# Fitting an antibody Fv to a bacterial HEPN domain-containing protein

The binder covers a largely helical surface on a bacterial HEPN domain-containing protein, where acidic side chains and arginines lie among exposed hydrophobic residues. All structures and effects described here are predictions, and none rests on a binding measurement.

Target sequence: MTNISLAQSYLTKAKKRLKILDVLMSEAAYSDVIREAQEIVEPALKGMLRHVGIEPPHWHDVGGLLLEHRDRFPEPVLAHLEEMAAISTWLRKERELSFSGDLDFIPTAEYTLEDARKAIEGAILSVRLAEAVIPWPER

Starting Fv: VH: QVQLVQSGAEVKKPGASVKVSCKGSGYTFINFYMHWVRQAPGQRLEWIGEIDPEKGKTKYNQKFKGRVTLTVDISASTAYMELSSLRSEDTAVYYCARGLGYDPFNIWGQGTLVTVSS VL: DVVMTQSPLSLPVTPGEPASISCRSSQSLVSKKKPVQVNWYLQKPGQSPQLLIYGVFLQASGVPDRFSGSGSGTDFTLKISRVEAEDVGVYYCMQKTKDPATFGQGTKVEIK

Predicted starting complex, target first:
Amino acid sequence: MTNISLAQSYLTKAKKRLKILDVLMSEAAYSDVIREAQEIVEPALKGMLRHVGIEPPHWHDVGGLLLEHRDRFPEPVLAHLEEMAAISTWLRKERELSFSGDLDFIPTAEYTLEDARKAIEGAILSVRLAEAVIPWPER
Amino acid sequence: QVQLVQSGAEVKKPGASVKVSCKGSGYTFINFYMHWVRQAPGQRLEWIGEIDPEKGKTKYNQKFKGRVTLTVDISASTAYMELSSLRSEDTAVYYCARGLGYDPFNIWGQGTLVTVSS
Amino acid sequence: DVVMTQSPLSLPVTPGEPASISCRSSQSLVSKKKPVQVNWYLQKPGQSPQLLIYGVFLQASGVPDRFSGSGSGTDFTLKISRVEAEDVGVYYCMQKTKDPATFGQGTKVEIK
Repeated sequence: MTNISLAQSYLTKAKKRLKILDVLMSEAAYSDVIREAQEIVEPALKGMLRHVGIEPPHWHDVGGLLLEHRDRFPEPVLAHLEEMAAISTWLRKERELSFSGDLDFIPTAEYTLEDARKAIEGAILSVRLAEAVIPWPER
Repeated sequence: QVQLVQSGAEVKKPGASVKVSCKGSGYTFINFYMHWVRQAPGQRLEWIGEIDPEKGKTKYNQKFKGRVTLTVDISASTAYMELSSLRSEDTAVYYCARGLGYDPFNIWGQGTLVTVSS
Repeated sequence: DVVMTQSPLSLPVTPGEPASISCRSSQSLVSKKKPVQVNWYLQKPGQSPQLLIYGVFLQASGVPDRFSGSGSGTDFTLKISRVEAEDVGVYYCMQKTKDPATFGQGTKVEIK
């Protein structure tokens, strides 16, 4: 399987999951919005790494790795890489805290509407950046 | 089913005010920004402003400064646009549209015709 | 304000043929603080506008794959790979990268 084919697979996964966010926001399910946004951002950024010939690592937050290899990305993407890396780091931390506290023993994380809006904007941005980098045959 | 339903057509004289309502249903009203856009006959669409229903914070197109007021009634899931000191040039169809950040205007109301004539 | 200029303003089409609409901004929409926000809307006769493409490239939910968006900087394009009879109406581009949000003049697509 080529790097382009693997990158396209990551992008497809991210794009499909974008459609869920509107429903979750309509239901005021803010913690689910945060979790789903992370599930969008991670594959989008890993797809970008695959496209430029870097095997994505096993960990979930690859924003720093994108920054290390900024010289491999075109100008429209470069303008937003630091923002995207910060979003990726933020979403990863929220997932780790939220996941372990799902039951009874962790203080309730209170996600606000502002957090959910930030997460959605980050998820959309990640897919837009990945789409600007990864060639798609149907375009 | 997500819907935005606007109030009916209005006929006004120059110098009057109009207040158009936009009721949202099928979603959590405060989670989405509400935008207002108008279209005069034969003209392009024109953004009027937006309101964050949670905080009541507004942003206006400077073209309308001093004449437009956007408000919400959260308990009624309804947004309002009031335009004052009406002129014949304000004759247009007025739309509400909800959206978020990079995805503005994903759902539109049916439009409200406002006619300003002597 | 950013002026969005569409070309062509009138586009007669034959069903089954491709169509392309361009939109040019009066200044670069590249921003270090915000990603480029260019959307495309279709207003069918007697209806409210409907979102087709957002964020330059992304298809709105329920929009057929024949609609695609592209562009950067000042130049943006909507493509319809094969026009169908239901695609008639007026197409608008819109930018929201810079305040205030502004729309193009519209491109009237009609069956030849």

Binder residues carry H: for the heavy chain or L: for the light chain, while target residues have no prefix. Numbering runs sequentially along each chain and follows no antibody scheme.

At the start, CDR-H1 lies against M25, S26 and L113, all three heavy-chain CDRs meet R117, and the light chain sits around R128. Each mutant is made from, and compared with, the best design so far, called the baseline.

## H:N106D and L:K34S

These edits change two peripheral residues: H:N106 in CDR-H3 grazes D22, and L:K34 in CDR-L1 just reaches H80. The pair is predicted to be harmful, so the baseline stays. The mutant has no reliable pose to inspect. A new carboxylate near D22 could be repelled, but that cannot be separated from the loss of the lysine.

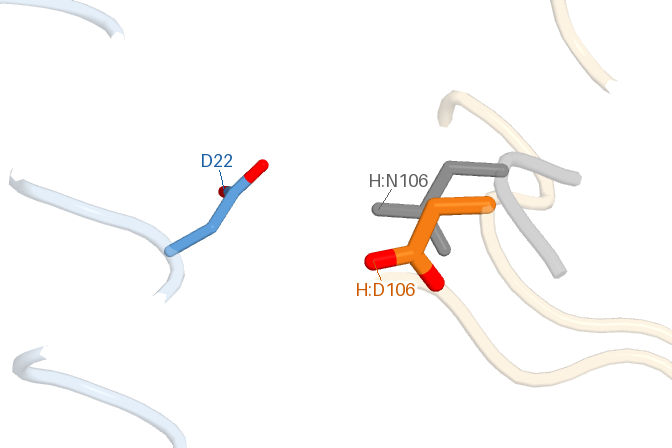
H:N106D beside D22, with the old side chain in gray, the new one in orange and the target in blue. Dashes in these pictures mark polar contacts in a single prediction; only those that persist from model to model count as bonds in the text.

## H:R98I and L:P35L

H:R98, at the base of CDR-H3, forms a salt bridge with D22, while L:P35 in CDR-L1 rests on L125 and R128. With both replaced, the modelled interaction gets weaker and the edits are dropped. The binder's placement becomes uncertain. Isoleucine cannot pair with aspartate, and removing the proline may also loosen its loop.

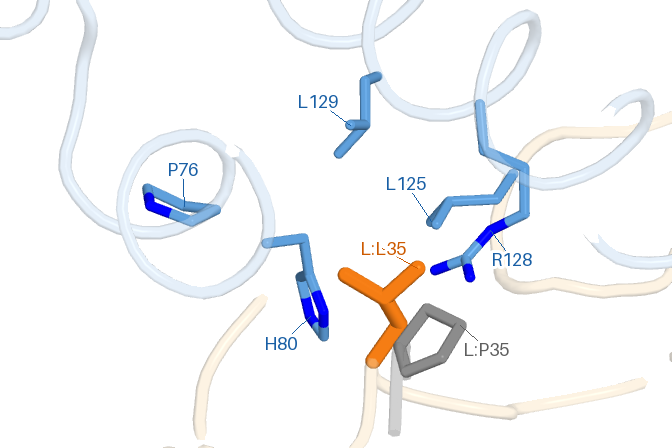
L:P35L laid onto the baseline pose, with P76, H80, L125, R128 and L129.

## H:R98L

Here the arginine that pairs with D22 changes alone, to leucine. This mutant is expected to be a far weaker binder and is set aside. Again no dependable pose emerges. Both aliphatic replacements remove the positive charge, which suggests that the salt bridge helps anchor the starting arrangement.

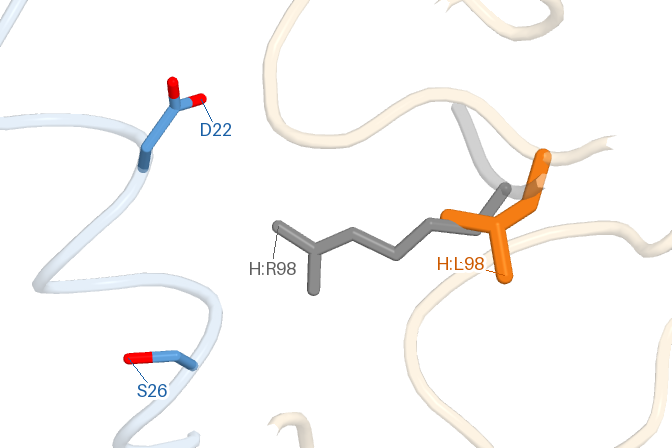
H:R98L with D22 and S26.

## H:Y102K

Lysine replaces a CDR-H3 tyrosine that lies against E121 and I124. The edit is predicted to be harmless but brings no advantage, so the baseline keeps tyrosine.

The pose shifts, and H:K102 forms a salt bridge with E83. H:I30 gains contact with L113 and H:Y33 bonds to E114, but H:D52 approaches the like charge of E114. H:Y27 and H:T28 also lose contacts around S26 and A28. The gains and losses plausibly cancel.

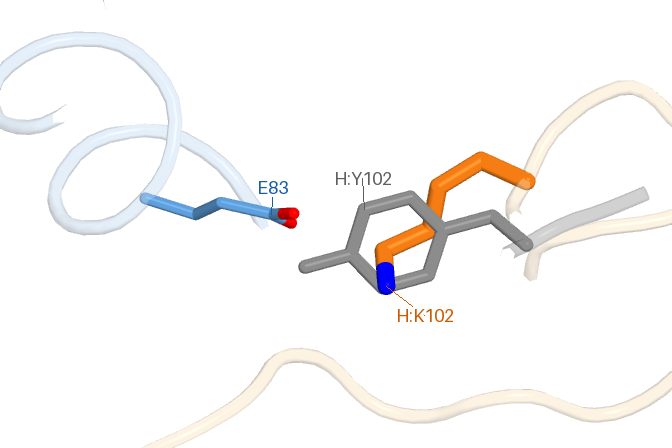
H:Y102K and E83, with the earlier binder laid onto the mutant's pose.

## H:G101T

This edit adds a small polar side chain to a CDR-H3 glycine that hardly reaches E121. The modelled interaction gets stronger, and the mutant becomes the baseline.

H:T101 hydrogen-bonds to E121 through both its backbone and its hydroxyl, a likely source of the gain. The binder also moves: H:L100 meets E121, H:Y102 bonds to E83 and H:I30 reaches L113, while H:Y27 and H:T28 give up contacts around S26 and A28.

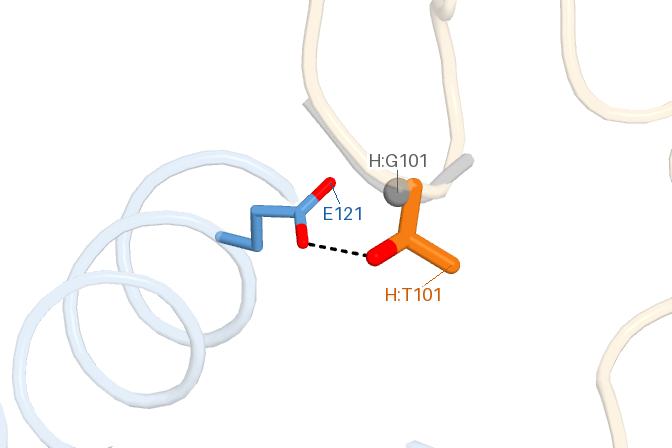
H:G101T and E121, with the earlier binder laid onto the mutant's pose.

## H:L100Y and L:L58I

In the shifted baseline, H:L100 in CDR-H3 lies against R117 and E121, and L:L58 in CDR-L2 touches H80. Replacing both leucines is predicted to be very harmful, and neither edit is kept. Without a trustworthy pose, the cause stays open. Tyrosine may be too large for its space, or the branching of isoleucine may fit poorly against H80.

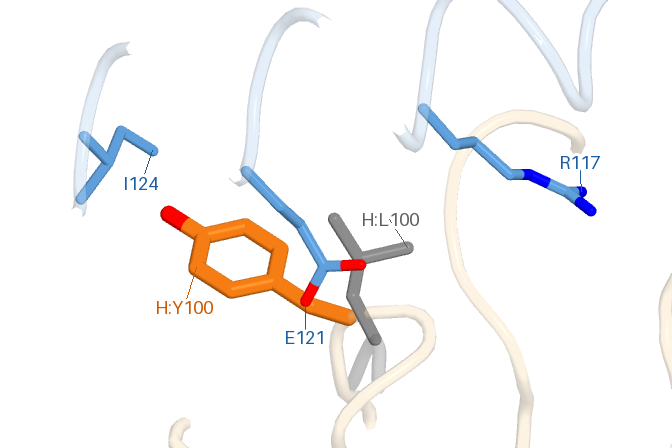
H:L100Y laid onto the baseline pose, with R117, E121 and I124.

## H:N31L and L:V36L

Leucine goes in at H:N31, which touches M25 and bonds through its backbone to R117, and at L:V36, which skims H80. The modelled interaction is about unchanged, and the baseline stands.

H:L31 keeps the backbone bond and spreads over M25, L113 and I120, while H:T28 gains a bond to the M25 backbone. L:L36 makes no lasting contact. The extra hydrophobic contact brings no net benefit, for reasons the contacts leave unclear.

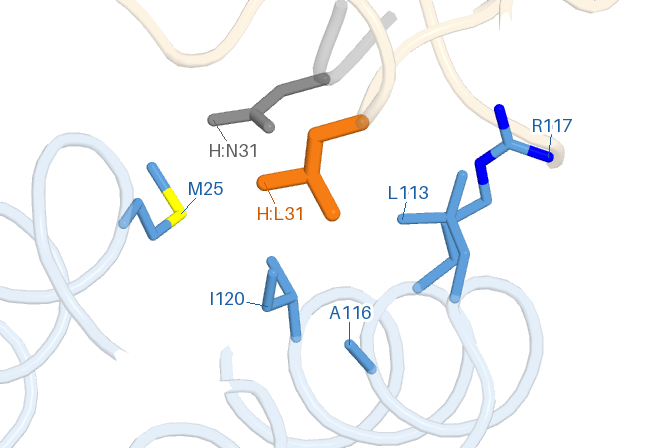
H:N31L among M25, L113, A116, R117 and I120.

## H:I30L

H:I30 in CDR-H1 rests on L113 and makes a backbone hydrogen bond to R117. Swapping it for its isomer is expected to give a weaker binder, so isoleucine stays.

The pose shifts and H:L30 only brushes those residues. H:L100 loses R117, and H:Y102 loses its backbone bond to E121. Side-chain shape here seems to influence how CDR-H3 is seated as well.

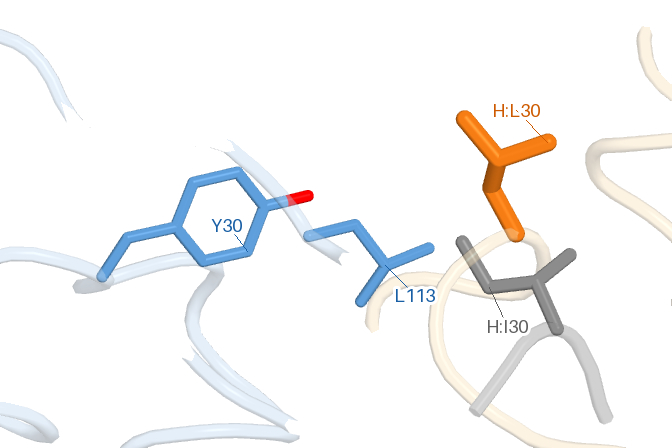
H:I30L with the target's Y30 and L113.

## H:N31G and H:Y102K

The first edit removes the side chain that H:N31 sets against M25. The second replaces a tyrosine that now bonds to E83 and E121 and lies on E121 and L125. Together they are predicted to be helpful, and both enter the baseline.

H:K102 forms a salt bridge with E83 and keeps the backbone bond to E121. H:G31 still holds R117, and H:T28 gains hydrogen bonds to D22. Glycine may let CDR-H1 settle closer while lysine suits its acidic neighbours. Lysine alone made no difference in the starting background, so the credit cannot be assigned.

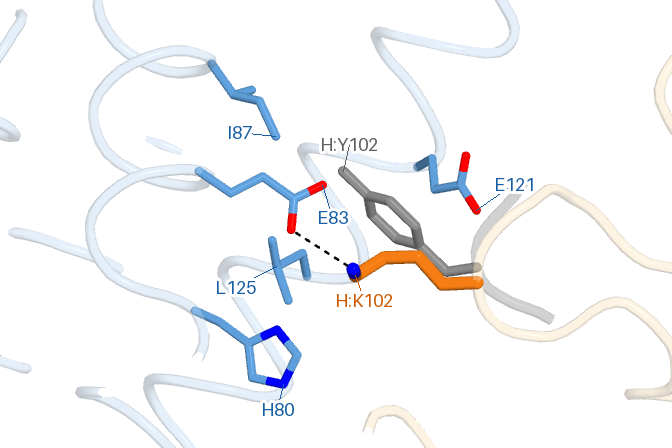
H:Y102K with H80, E83, I87, E121 and L125.

## H:E54D and H:T101G

This mutant shortens H:E54, the CDR-H2 contact with L113, and removes the threonine that bonds to E121. The modelled interaction gets weaker, leaving the baseline as it is.

H:D54 still touches L113, but H:G101 scarcely meets E121. H:K102 no longer rests on E121 and H:Y33 loses its bond to E114, although H:L100 gains I120. Given the earlier single edit at this position, losing threonine is the likelier cause.

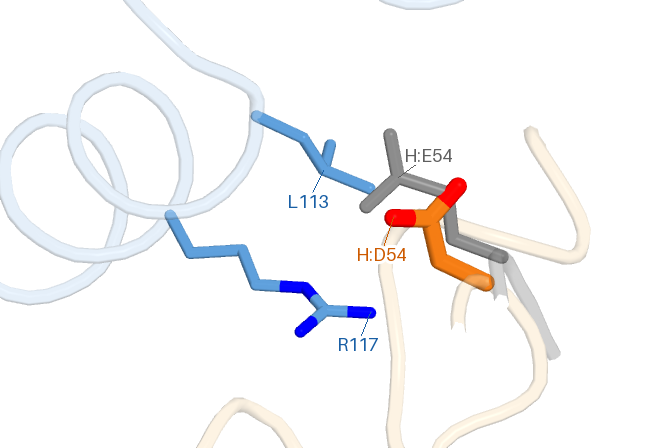
H:E54D with L113 and R117.

## H:T28S and H:L100K

H:T28 bonds to D22 and the S26 backbone while touching M25 and S26, and H:L100 lies on R117 and E121. With serine and lysine in their places, the mutant is expected to be a much weaker binder and is discarded. Its pose cannot be placed with confidence. Lysine could be repelled by R117, and serine lacks a methyl group that may help seat CDR-H1.

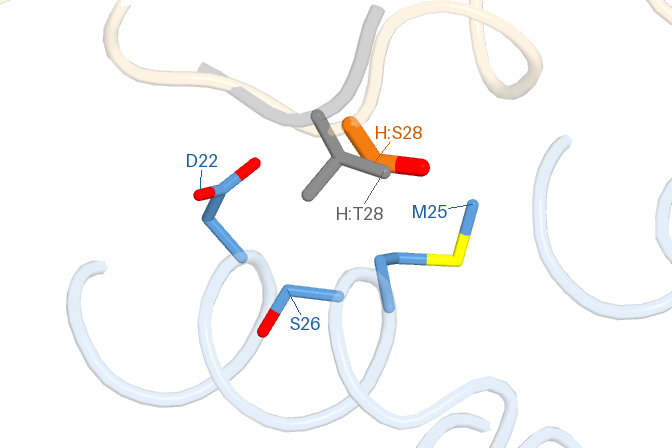
H:T28S laid onto the baseline pose, with D22, M25 and S26.

## L:P35N and L:G55L

These edits replace L:P35, now against E83, and L:G55 in CDR-L2, whose backbone bonds to H80. The result is expected to be a stronger binder and becomes the baseline.

L:N35 hydrogen-bonds to H80 and E83, and both new side chains lie against H80. L:F57 moves from E75 and A79 to V77 and H80, while L:L58 leaves H80 for R128. Surrounding the histidine with polar and nonpolar partners probably helps, though neither edit is tested alone.

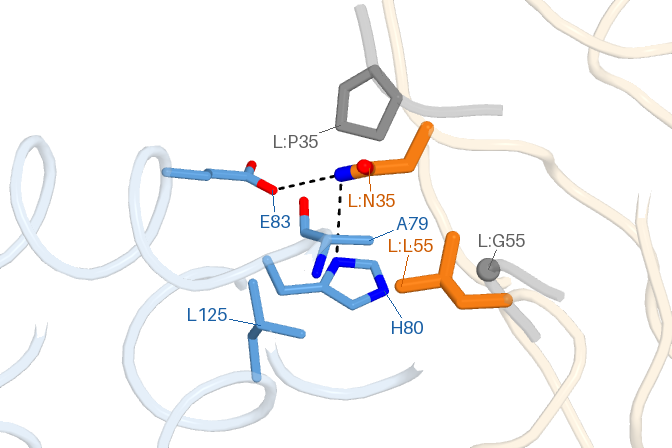
L:P35N and L:G55L with A79, H80, E83 and L125.

## H:T101Y and L:Y54G

Tyrosine replaces the threonine bonded to E121, and glycine replaces a framework tyrosine that leans on R128. The combination is predicted to be harmful and is not carried forward.

H:Y101 keeps the backbone bond to E121, but its side chain bonds to E114 instead. L:G54 has no stable contact, and H:Y33 loses its bond to R117. Either edit could account for the cost.

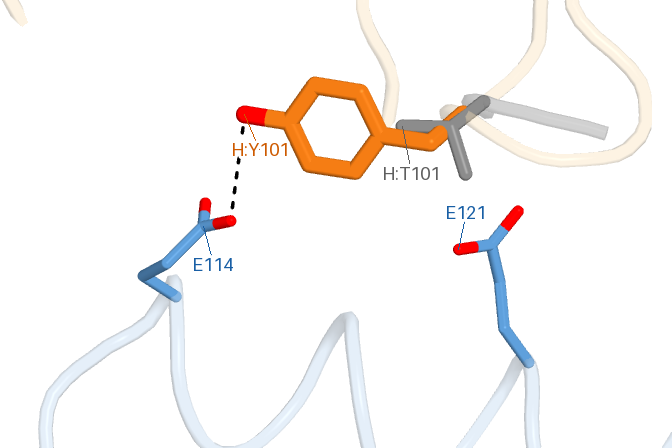
H:T101Y with E114 and E121.

## H:G31N and L:N35P

Two positions revert to their starting residues: H:G31, whose backbone bonds to R117, and L:N35, which bonds to H80 and E83. The modelled interaction gets much weaker, and the baseline holds.

H:N31 regains M25, but H:T28 loses its bonds to D22, supporting the idea that glycine lets them form. L:P35 touches H80 and E83 without hydrogen bonding. Polar contacts thus disappear from both chains, which may explain the size of the drop.

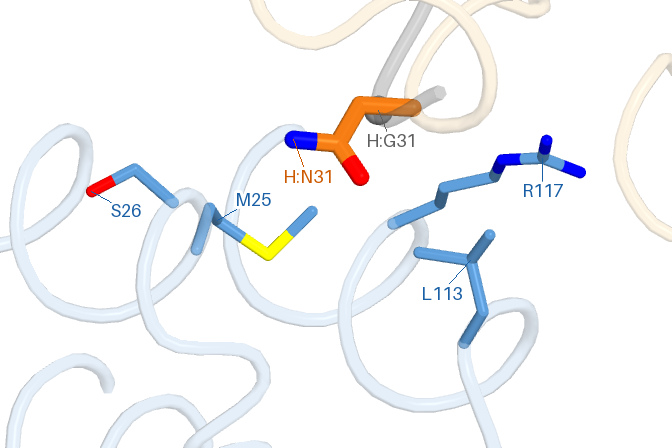
H:G31N with M25, S26, L113 and R117.

## H:Y33Q and L:L55M

H:Y33 in CDR-H1 bonds to E114 and R117 and lies along the arginine, while L:L55 rests on H80. Changing both is predicted to be very harmful, so the baseline is retained.

L:M55 still touches H80, whereas H:Q33 has no persistent contact. The H:T101 side chain loses its bond to E121, and L:F57 trades V77 for E75. The contacts point toward the missing tyrosine, without isolating it.

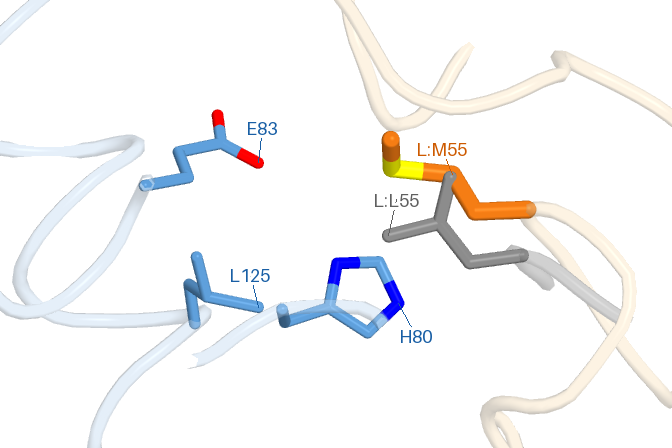
L:L55M with H80, E83 and L125.

## H:I30W and L:Y54G

Tryptophan replaces the isoleucine on L113, and the framework tyrosine on R128 again becomes glycine. This mutant is expected to be a weaker binder and is not kept.

H:W30 spreads across M25, S26, A28, Y30 and L113 and keeps the backbone bond to R117. However, L:G54 loses contact, and the H:T101 hydroxyl releases E121. Both mutants containing L:Y54G fare worse, which suggests that the tyrosine matters, although each carries another edit.

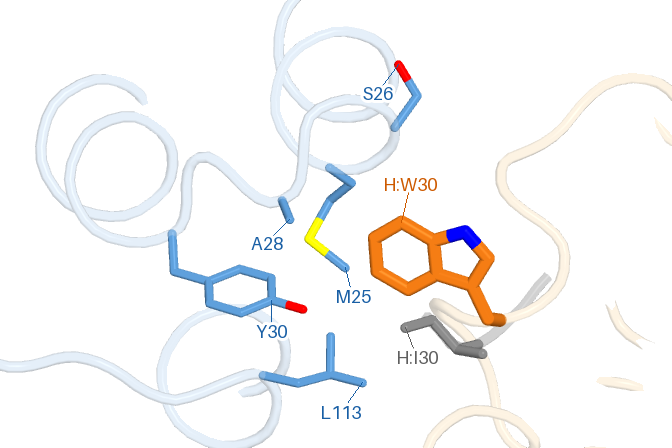
H:I30W with the target's M25, S26, A28, Y30 and L113.

## H:N31G, H:G101T, H:Y102K, L:P35N and L:G55L together

The best design carries these five edits. It is expected to be a far stronger binder than the start, and its interface is predicted with confidence.

Its sequence: VH: QVQLVQSGAEVKKPGASVKVSCKGSGYTFIGFYMHWVRQAPGQRLEWIGEIDPEKGKTKYNQKFKGRVTLTVDISASTAYMELSSLRSEDTAVYYCARGLTKDPFNIWGQGTLVTVSS VL: DVVMTQSPLSLPVTPGEPASISCRSSQSLVSKKKNVQVNWYLQKPGQSPQLLIYLVFLQASGVPDRFSGSGSGTDFTLKISRVEAEDVGVYYCMQKTKDPATFGQGTKVEIK

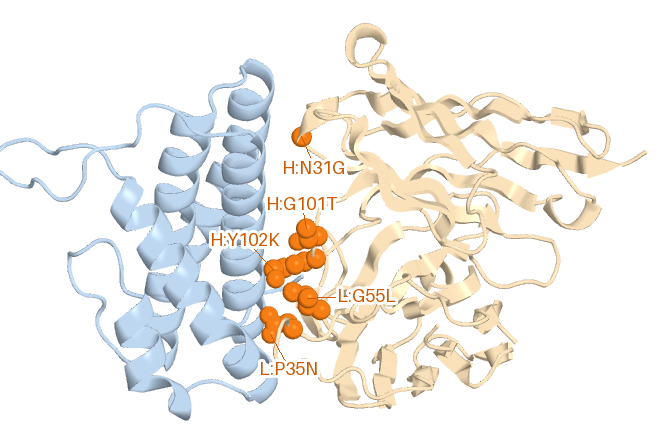
The whole complex, with the target in pale blue, the binder in pale orange and side chains that differ from the start as orange spheres.

At the centre of the site, the predictions favor a heavy chain that holds R117 and E121. H:Y33, H:D52, H:L100 and the CDR-H1 backbone surround the arginine, offering an aromatic ring, a countercharge, an aliphatic surface and hydrogen bonds. E121 suits the small hydroxyl side chain of H:T101, the only gain traced to a single edit.

On one flank, the models favor isoleucine at H:30 against L113, with glycine at H:31 and a threonine at H:28 that bonds to D22. On the other, they favor lysine at H:102 and asparagine at L:35 for E83, leucine at L:55 against H80, and tyrosine at L:54 against R128. Most of these preferences come from paired edits and are less certain.

The predictions argue against leucine at H:30 and, in the starting pose, against an aliphatic replacement for H:R98. More tentatively, they disfavor a bulky or positive residue at H:100 and removal of the tyrosines at H:33 and L:54. Across this surface, well-placed hydrogen bonds accompany the predicted gains more consistently than added hydrophobic bulk does.